Interviewer: This site on a barstar (barnase inhibitor) domain-containing protein from Actinomycetes mixes exposed aromatic rings with acidic side chains and a few lysines. How does a binder cover the greasy parts while satisfying the charges?

The target: MSGLEEPSADVSAVKAAEDAERRGAAAHVLDGSELLSKRAALDGIAAVLDFPEWAGRNLDALYDCLTDLSWLPEGEHVLIWSGYQALADYDPKAYRKISAVLKEASETSFCGRTFTAVLTRN

The starting minibinder, 68 residues long: QEVDEDEEEAREDARLDIRIRIYRLLRESGVSDELREIFRAAMRKEDTAEGLRRILNQLLEIVAEEAQ

Backbone model:
Amino acid sequence: MSGLEEPSADVSAVKAAEDAERRGAAAHVLDGSELLSKRAALDGIAAVLDFPEWAGRNLDALYDCLTDLSWLPEGEHVLIWSGYQALADYDPKAYRKISAVLKEASETSFCGRTFTAVLTRN
Amino acid sequence: QEVDEDEEEAREDARLDIRIRIYRLLRESGVSDELREIFRAAMRKEDTAEGLRRILNQLLEIVAEEAQ
Repeated sequence: MSGLEEPSADVSAVKAAEDAERRGAAAHVLDGSELLSKRAALDGIAAVLDFPEWAGRNLDALYDCLTDLSWLPEGEHVLIWSGYQALADYDPKAYRKISAVLKEASETSFCGRTFTAVLTRN
Repeated sequence: QEVDEDEEEAREDARLDIRIRIYRLLRESGVSDELREIFRAAMRKEDTAEGLRRILNQLLEIVAEEAQ
């Protein structure tokens, strides 16, 4: 999967975080097990990546912020979204749209920051 | 009424699509860092698909001129 790893049964958030740290990336772990709506998922992502207060709570603002990340240290930032299936099950439309934005942002980063997303069941 | 929510989703989708097109062009075109920041700042101020499309058209013109 280009820019977004499809979930696999064997990948855990702990393993993904260890892999990111091993390569010098900053791991940002989002516990997705209780995120059941578009708004909850957007707010969760904004919180773990420390989005500024001016950031809108919508898909295009998510994309804009993920391609920026200038408020974070330089280098690679990995969003590890554990328990992603909660959103996929309860709001599949929001899940498809948010996951598409994560993929697009991972392919279009500037400012000495790069963004990667890893979705895990665990 | 759910009609308003559908319209907002369509506007959101349109804005997102145009932003993706602009960012891809900025990455691929080799414009200067200064121009890149000017366009990023302009896009951050825009909250409509119409305004974003004007920005995309401006960037397309610059890229076309540099290719000649």

Designer: The binder lays its first helix across the target's Leu59, Asp60 and Tyr63, while its second offers arginines to the target's Asp64 and Asp68. Every structure and effect on binding here is computed rather than measured, reflecting how a structure prediction model judges the interface.

Interviewer: What does Glu12Val do in the binder's first helix?

Designer: Predicted affinity decreases. Glutamate forms a salt bridge with the target's Lys38 and a hydrogen bond to its Leu59 backbone. Valine still rests against the target's Asn58 and Leu59 but makes neither polar link, which probably outweighs removing a negative charge near its Asp60.

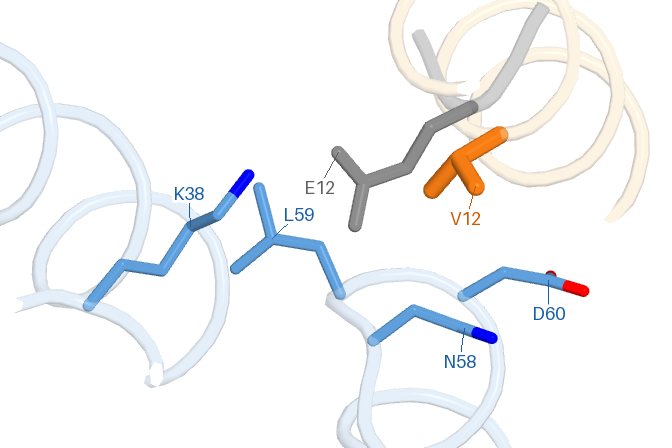
Glu12Val, with the old side chain gray, the new one orange, and target Lys38, Asn58, Leu59 and Asp60 blue. The close-ups each come from a single predicted structure, whose polar contacts are dashed; the discussion ignores those that don't recur across predictions.

Interviewer: And Arg19Asp, further along that helix?

Designer: It ranks far worse. Arginine lies against the target's Tyr63 and pairs with its Asp60. The variant cannot be placed reliably, so repulsion between the two aspartates is only a plausible explanation.

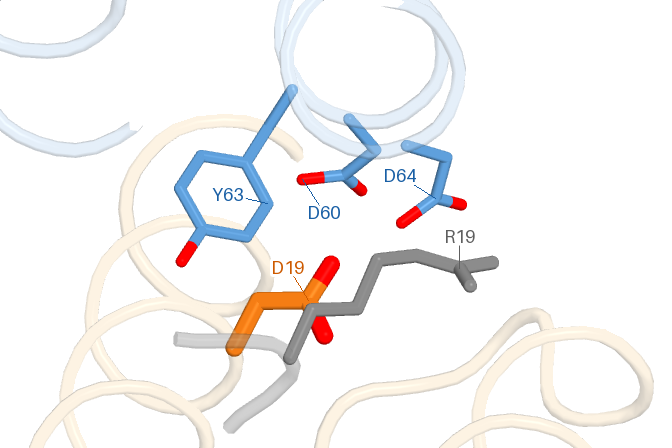
Arg19Asp, with target Asp60, Tyr63 and Asp64.

Interviewer: What about Asp13Trp, also in the first helix?

Designer: The modelled interface deteriorates sharply. A salt bridge to the target's Lys97 gives way to packing against its Met1, Leu59 and Lys97, and the binder's Glu12, Leu16 and Tyr23 each lose some packing. The bulky ring seems a poor exchange for a charge pair.

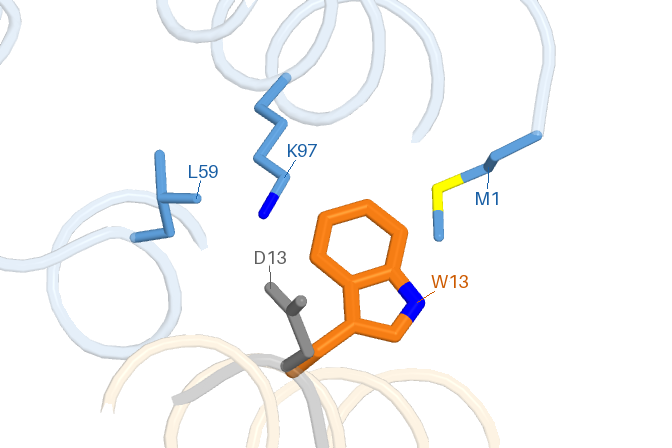
Asp13Trp, with target Met1, Leu59 and Lys97.

Interviewer: How does Arg19Val fare?

Designer: Predicted affinity increases, and this becomes the working design. Valine gives up the salt bridge to the target's Asp60 but still touches its Tyr63, while the binder's Tyr23 and Arg44 gain packing against target Asp64. Position 19 apparently needs no positive charge, and a compact nonpolar group suits these acidic surroundings much better than another acid.

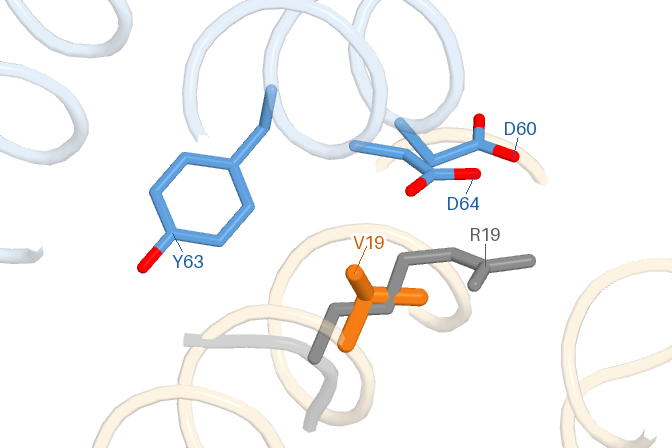
Arg19Val, with target Asp60, Tyr63 and Asp64.

Interviewer: What happens with Val31Ala, in a binder loop?

Designer: It ranks far below the working design. Neither residue has a steady target contact, yet the binder shifts: its Glu12 leaves the target's Lys38 for Lys97, and its Glu5 and Glu9 form new salt bridges. Valine may support the binder's own shape, but the contacts do not explain the shift.

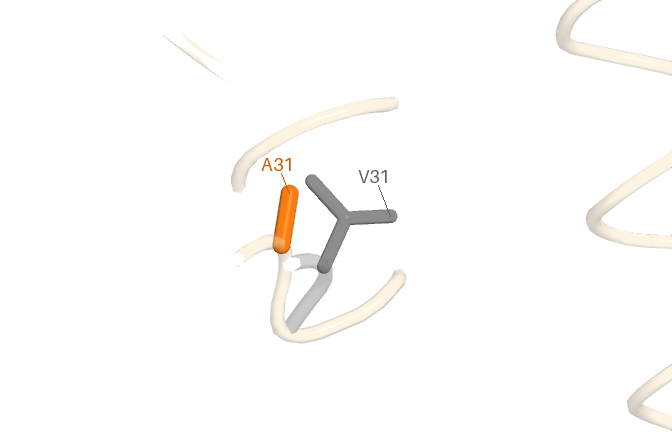
Val31Ala, with the old binder laid onto the new pose and no target residue near enough to draw.

Interviewer: And Tyr23Ile, back in the first helix?

Designer: The modelled interface improves, so the working design now carries Arg19Val/Tyr23Ile. Isoleucine loses tyrosine's hydrogen bond to the target's Asp64, but keeps the packing against its Tyr63, Asp64 and Phe110 and adds Thr67. The binder's Arg40 also gains hydrogen bonds to the backbone of target Asp64 and Thr67, perhaps because the smaller side chain leaves it room.

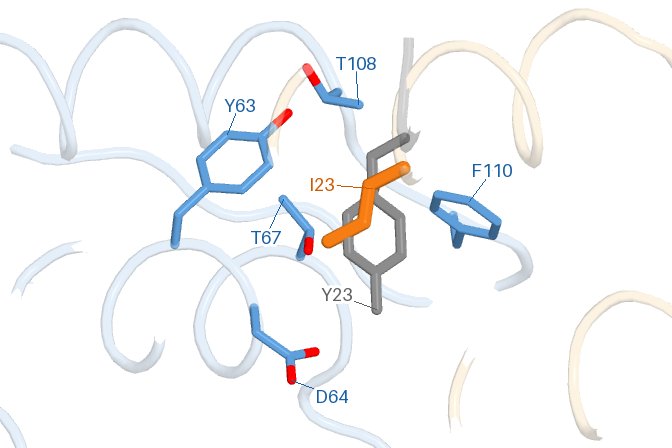
Tyr23Ile, with target Tyr63, Asp64, Thr67, Thr108 and Phe110.

Interviewer: What does Arg40His do in the second helix?

Designer: Predicted affinity decreases steeply. Besides those backbone bonds, arginine makes a salt bridge with the target's Asp64, a hydrogen bond to its Thr67 and contact with its Asp68. Histidine only grazes the target's Asp64 and Phe110. Shorter and mostly uncharged, it probably cannot sustain that network.

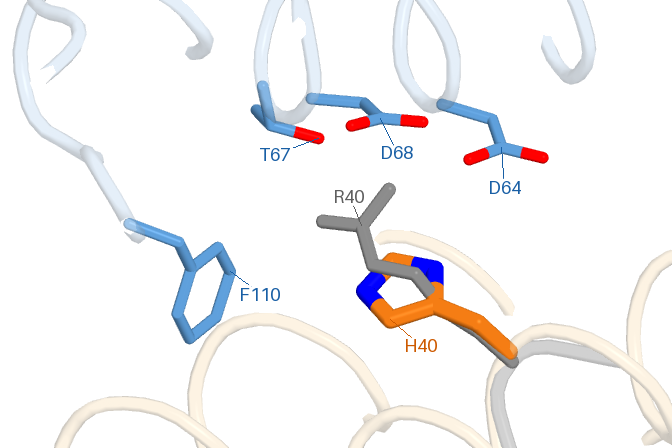
Arg40His, with target Asp64, Thr67, Asp68 and Phe110.

Interviewer: And Arg44Tyr, one turn along?

Designer: This trial ranks far worse. Tyrosine preserves the packing against the target's Trp54 and Asp64, but a hydrogen bond to Asp64 replaces arginine's salt bridges to Asp64 and Asp68. That suggests this acidic patch needs more than a neutral donor.

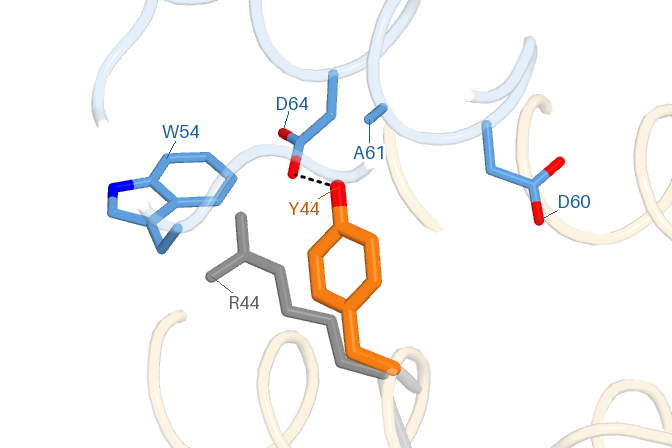
Arg44Tyr, with the old binder laid onto the new pose, beside target Trp54, Asp60, Ala61 and Asp64.

Interviewer: What of Arg27Asn, late in the first helix?

Designer: Predicted affinity is essentially unchanged, and arginine stays. Asparagine no longer touches the target's Thr108, but keeps the hydrogen bond to its Ser109 backbone and the contact with Phe110, which appears sufficient.

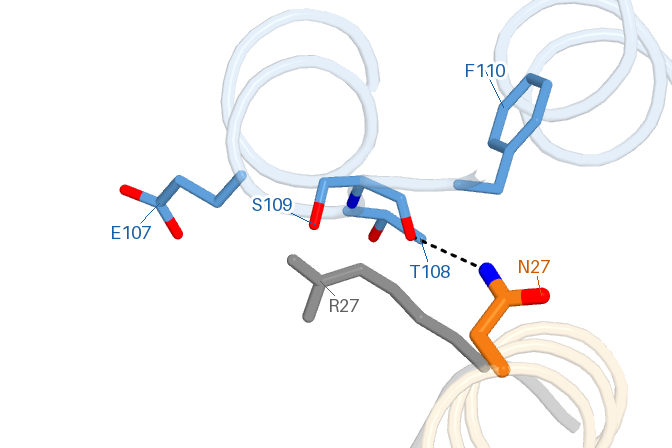
Arg27Asn, with target Glu107, Thr108, Ser109 and Phe110.

Interviewer: And Glu37Ala, in the second helix?

Designer: It ranks about the same and is not carried forward. Neither side chain steadily engages the target, so there is seemingly little to gain or lose.

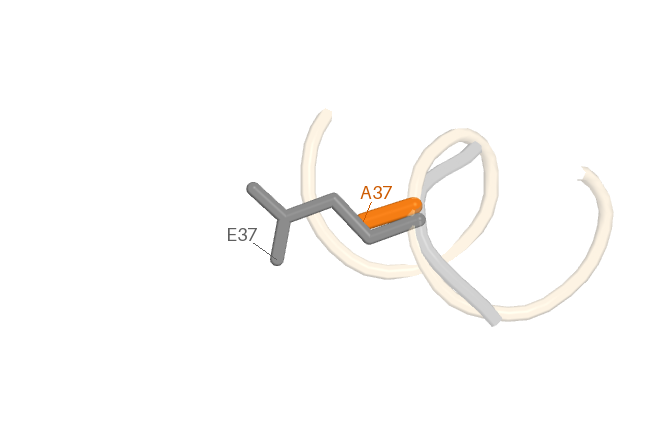
Glu37Ala, with no target residue near enough to draw.

Interviewer: What does Glu12Trp do in the first helix?

Designer: The modelled interface deteriorates greatly. Tryptophan leans on the target's Asn58 and Asp60, without glutamate's links to Lys38 and the Leu59 backbone. The binder's Ile23 also loses touch with target Phe110. As with valine here, packing does not seem to replace the polar bonds.

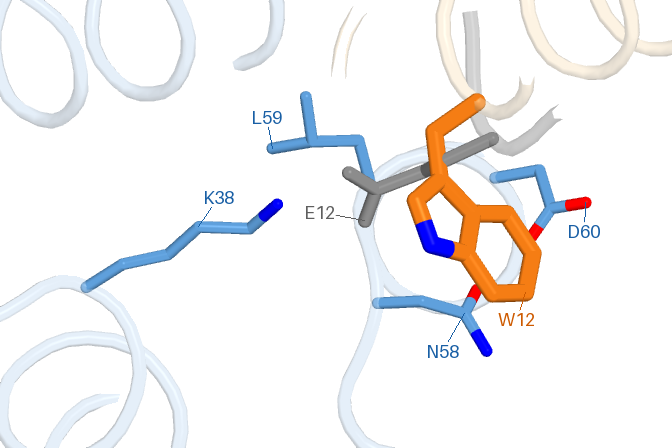
Glu12Trp, with target Lys38, Asn58, Leu59 and Asp60.

Interviewer: How about Arg44Lys, in the second helix?

Designer: There is a large decrease in predicted affinity. No dependable binding arrangement emerges, so lysine's contacts are unknown. Since tyrosine also fares badly, the likely preference is for arginine's flat, charged guanidinium group, which can span the target's Asp64 and Asp68 beside Trp54.

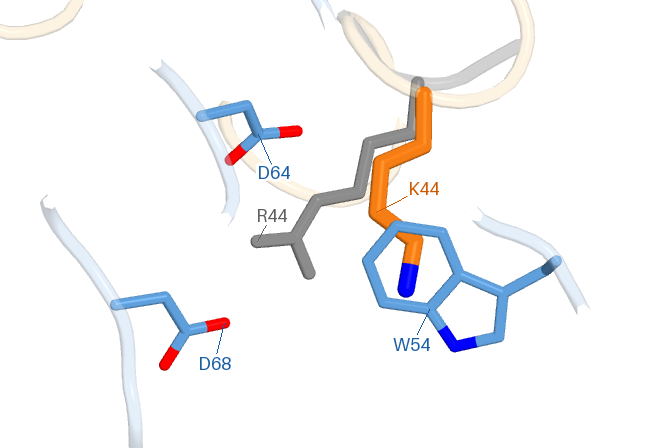
Arg44Lys, with the variant laid onto the earlier design's pose, beside target Trp54, Asp64 and Asp68.

Interviewer: And Glu12Arg, in the first helix?

Designer: It ranks much worse. Arginine holds none of glutamate's contacts, and the binder's Leu16 comes away from target Tyr63. A positive charge might look suited to the target's Asp60, but all three replacements point to its Lys38 and Leu59 backbone as the partners that matter.

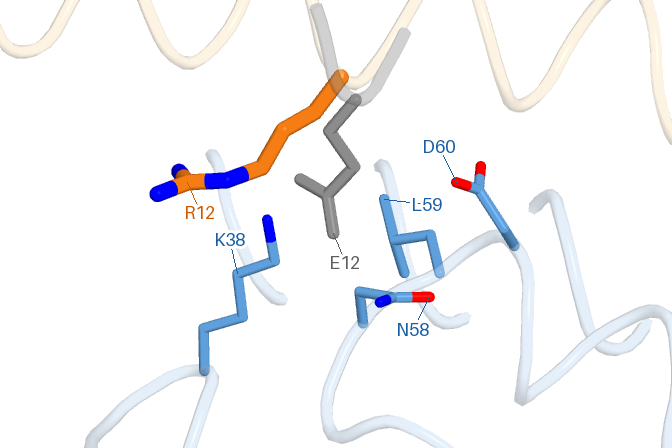
Glu12Arg, with target Lys38, Asn58, Leu59 and Asp60.

Interviewer: What comes of Ile20Lys, in the same helix?

Designer: The ranking holds about level, and isoleucine stays. Lysine still lies against the target's Tyr63 and turns packing against its Glu104 into a salt bridge. However, the binder's Arg24 loses its own bridge to that glutamate, so the changes may cancel.

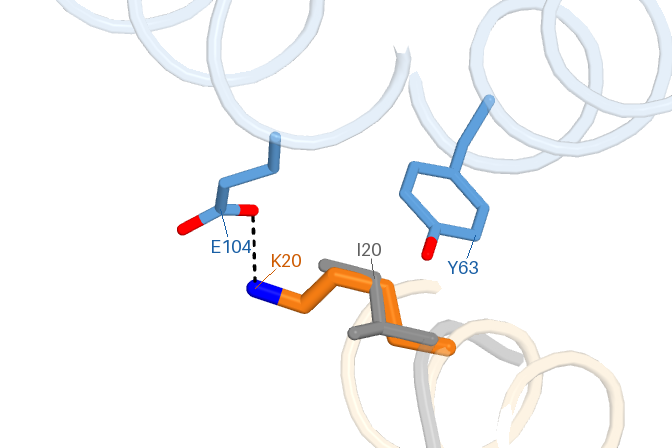
Ile20Lys, with target Tyr63 and Glu104.

Interviewer: And Ile23Trp, a turn further on?

Designer: Predicted affinity decreases. Tryptophan reaches the target's Tyr63 and Phe110 but drops isoleucine's contacts with Asp64 and Thr67, and the binder's Arg40 loses its bond to the target's Asp64 backbone. Like tyrosine, a large ring may crowd this spot.

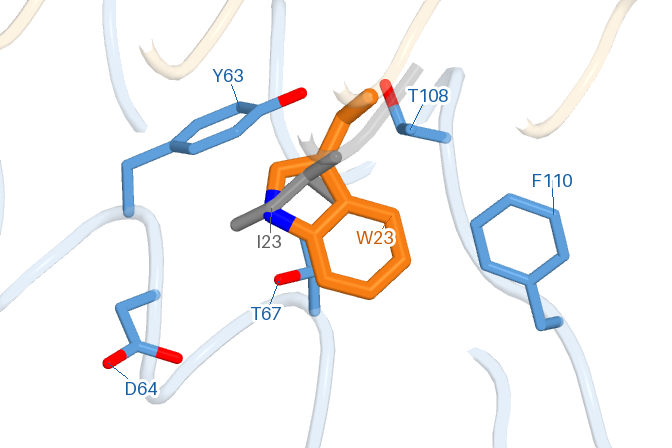
Ile23Trp, with target Tyr63, Asp64, Thr67, Thr108 and Phe110.

Interviewer: What about the neighbouring substitution, Arg24Asn?

Designer: The modelled interface is about as good as before, and the working design keeps arginine. A hydrogen bond to the target's Tyr63 replaces the salt bridge to its Glu104, apparently an even trade.

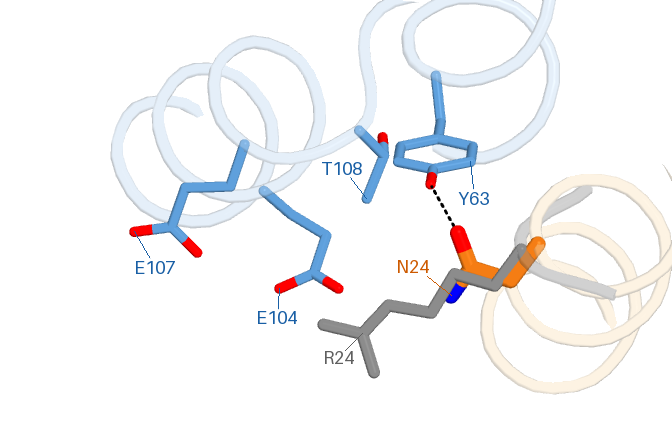
Arg24Asn, with target Tyr63, Glu104, Glu107 and Thr108.

Interviewer: How does Ile23Pro fare?

Designer: It ranks far worse. Of isoleucine's target partners, proline retains only Tyr63, and the binder's Leu16 and Arg27 also lose packing. Proline lacks the backbone hydrogen that a helix uses for bonding, so it may distort the first helix as well as covering less surface.

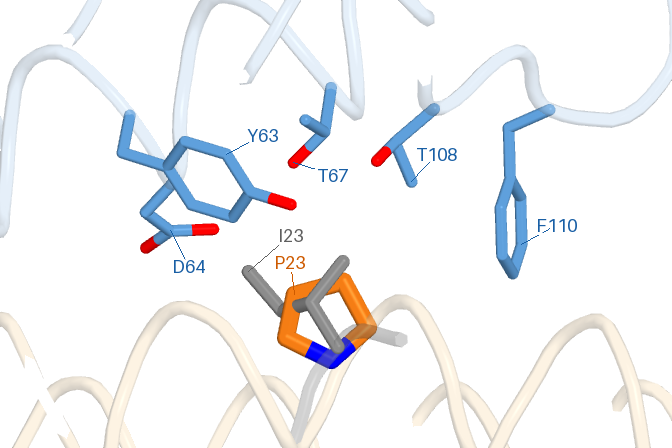
Ile23Pro, with target Tyr63, Asp64, Thr67, Thr108 and Phe110.

Interviewer: And Glu2Pro, at the start of that helix?

Designer: Predicted affinity hardly moves, and the substitution is not kept. Neither residue makes lasting contact with the target, and helices generally tolerate proline in their first turn.

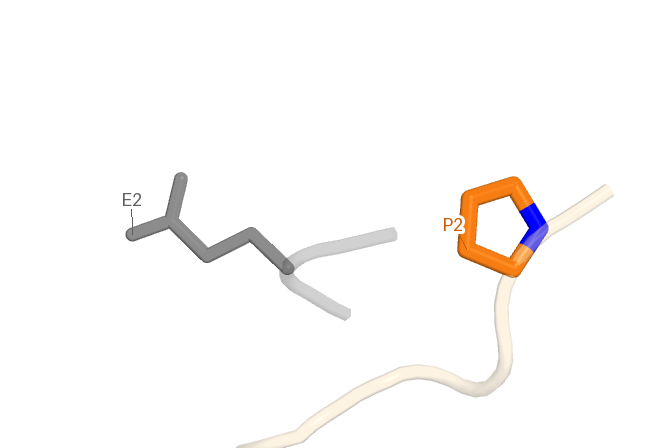
Glu2Pro, with the old binder laid onto the new pose and no target residue near enough to draw.

Interviewer: Which design comes out best overall?

Designer: The one carrying Arg19Val/Tyr23Ile. It ranks far better than the start, and its interface is predicted with confidence.

Its sequence: QEVDEDEEEAREDARLDIVIRIIRLLRESGVSDELREIFRAAMRKEDTAEGLRRILNQLLEIVAEEAQ

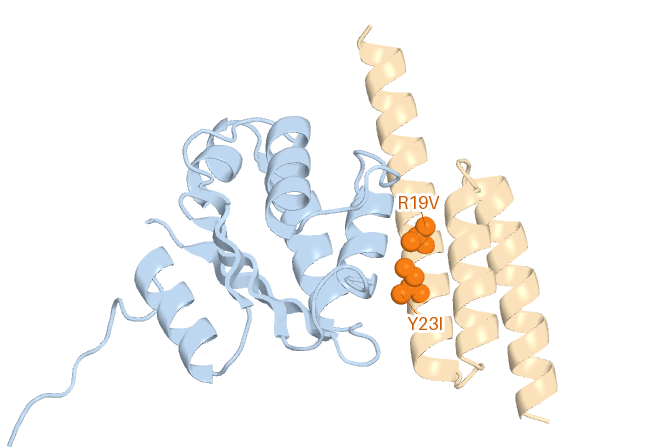
The whole final complex, with the target pale blue, the binder pale orange and the Arg19Val/Tyr23Ile side chains as orange spheres.

Interviewer: So what does this target want from a binder?

Designer: The predictions favor a compact aliphatic centre with specific charges around it. The binder's Val19 and Ile23, alongside Leu16 and Ile20, cover the surface around the target's Asp60, Tyr63 and Phe110. On one side, the binder's Glu12 and Asp13 supply acids for the target's Lys38 and Lys97. On the other, its Arg40 and Arg44 engage the target's Asp64, Thr67 and Asp68, and even lysine is no substitute at 44. Binder positions 2, 20, 24, 27 and 37 each tolerate the one alternative tried.

In the binder, the predictions argue against an acid at 19, aromatic rings or proline at 23, and trading the charge pairs at 12 and 13 for packing. They also favor keeping valine at 31, although it has no steady contact with the target.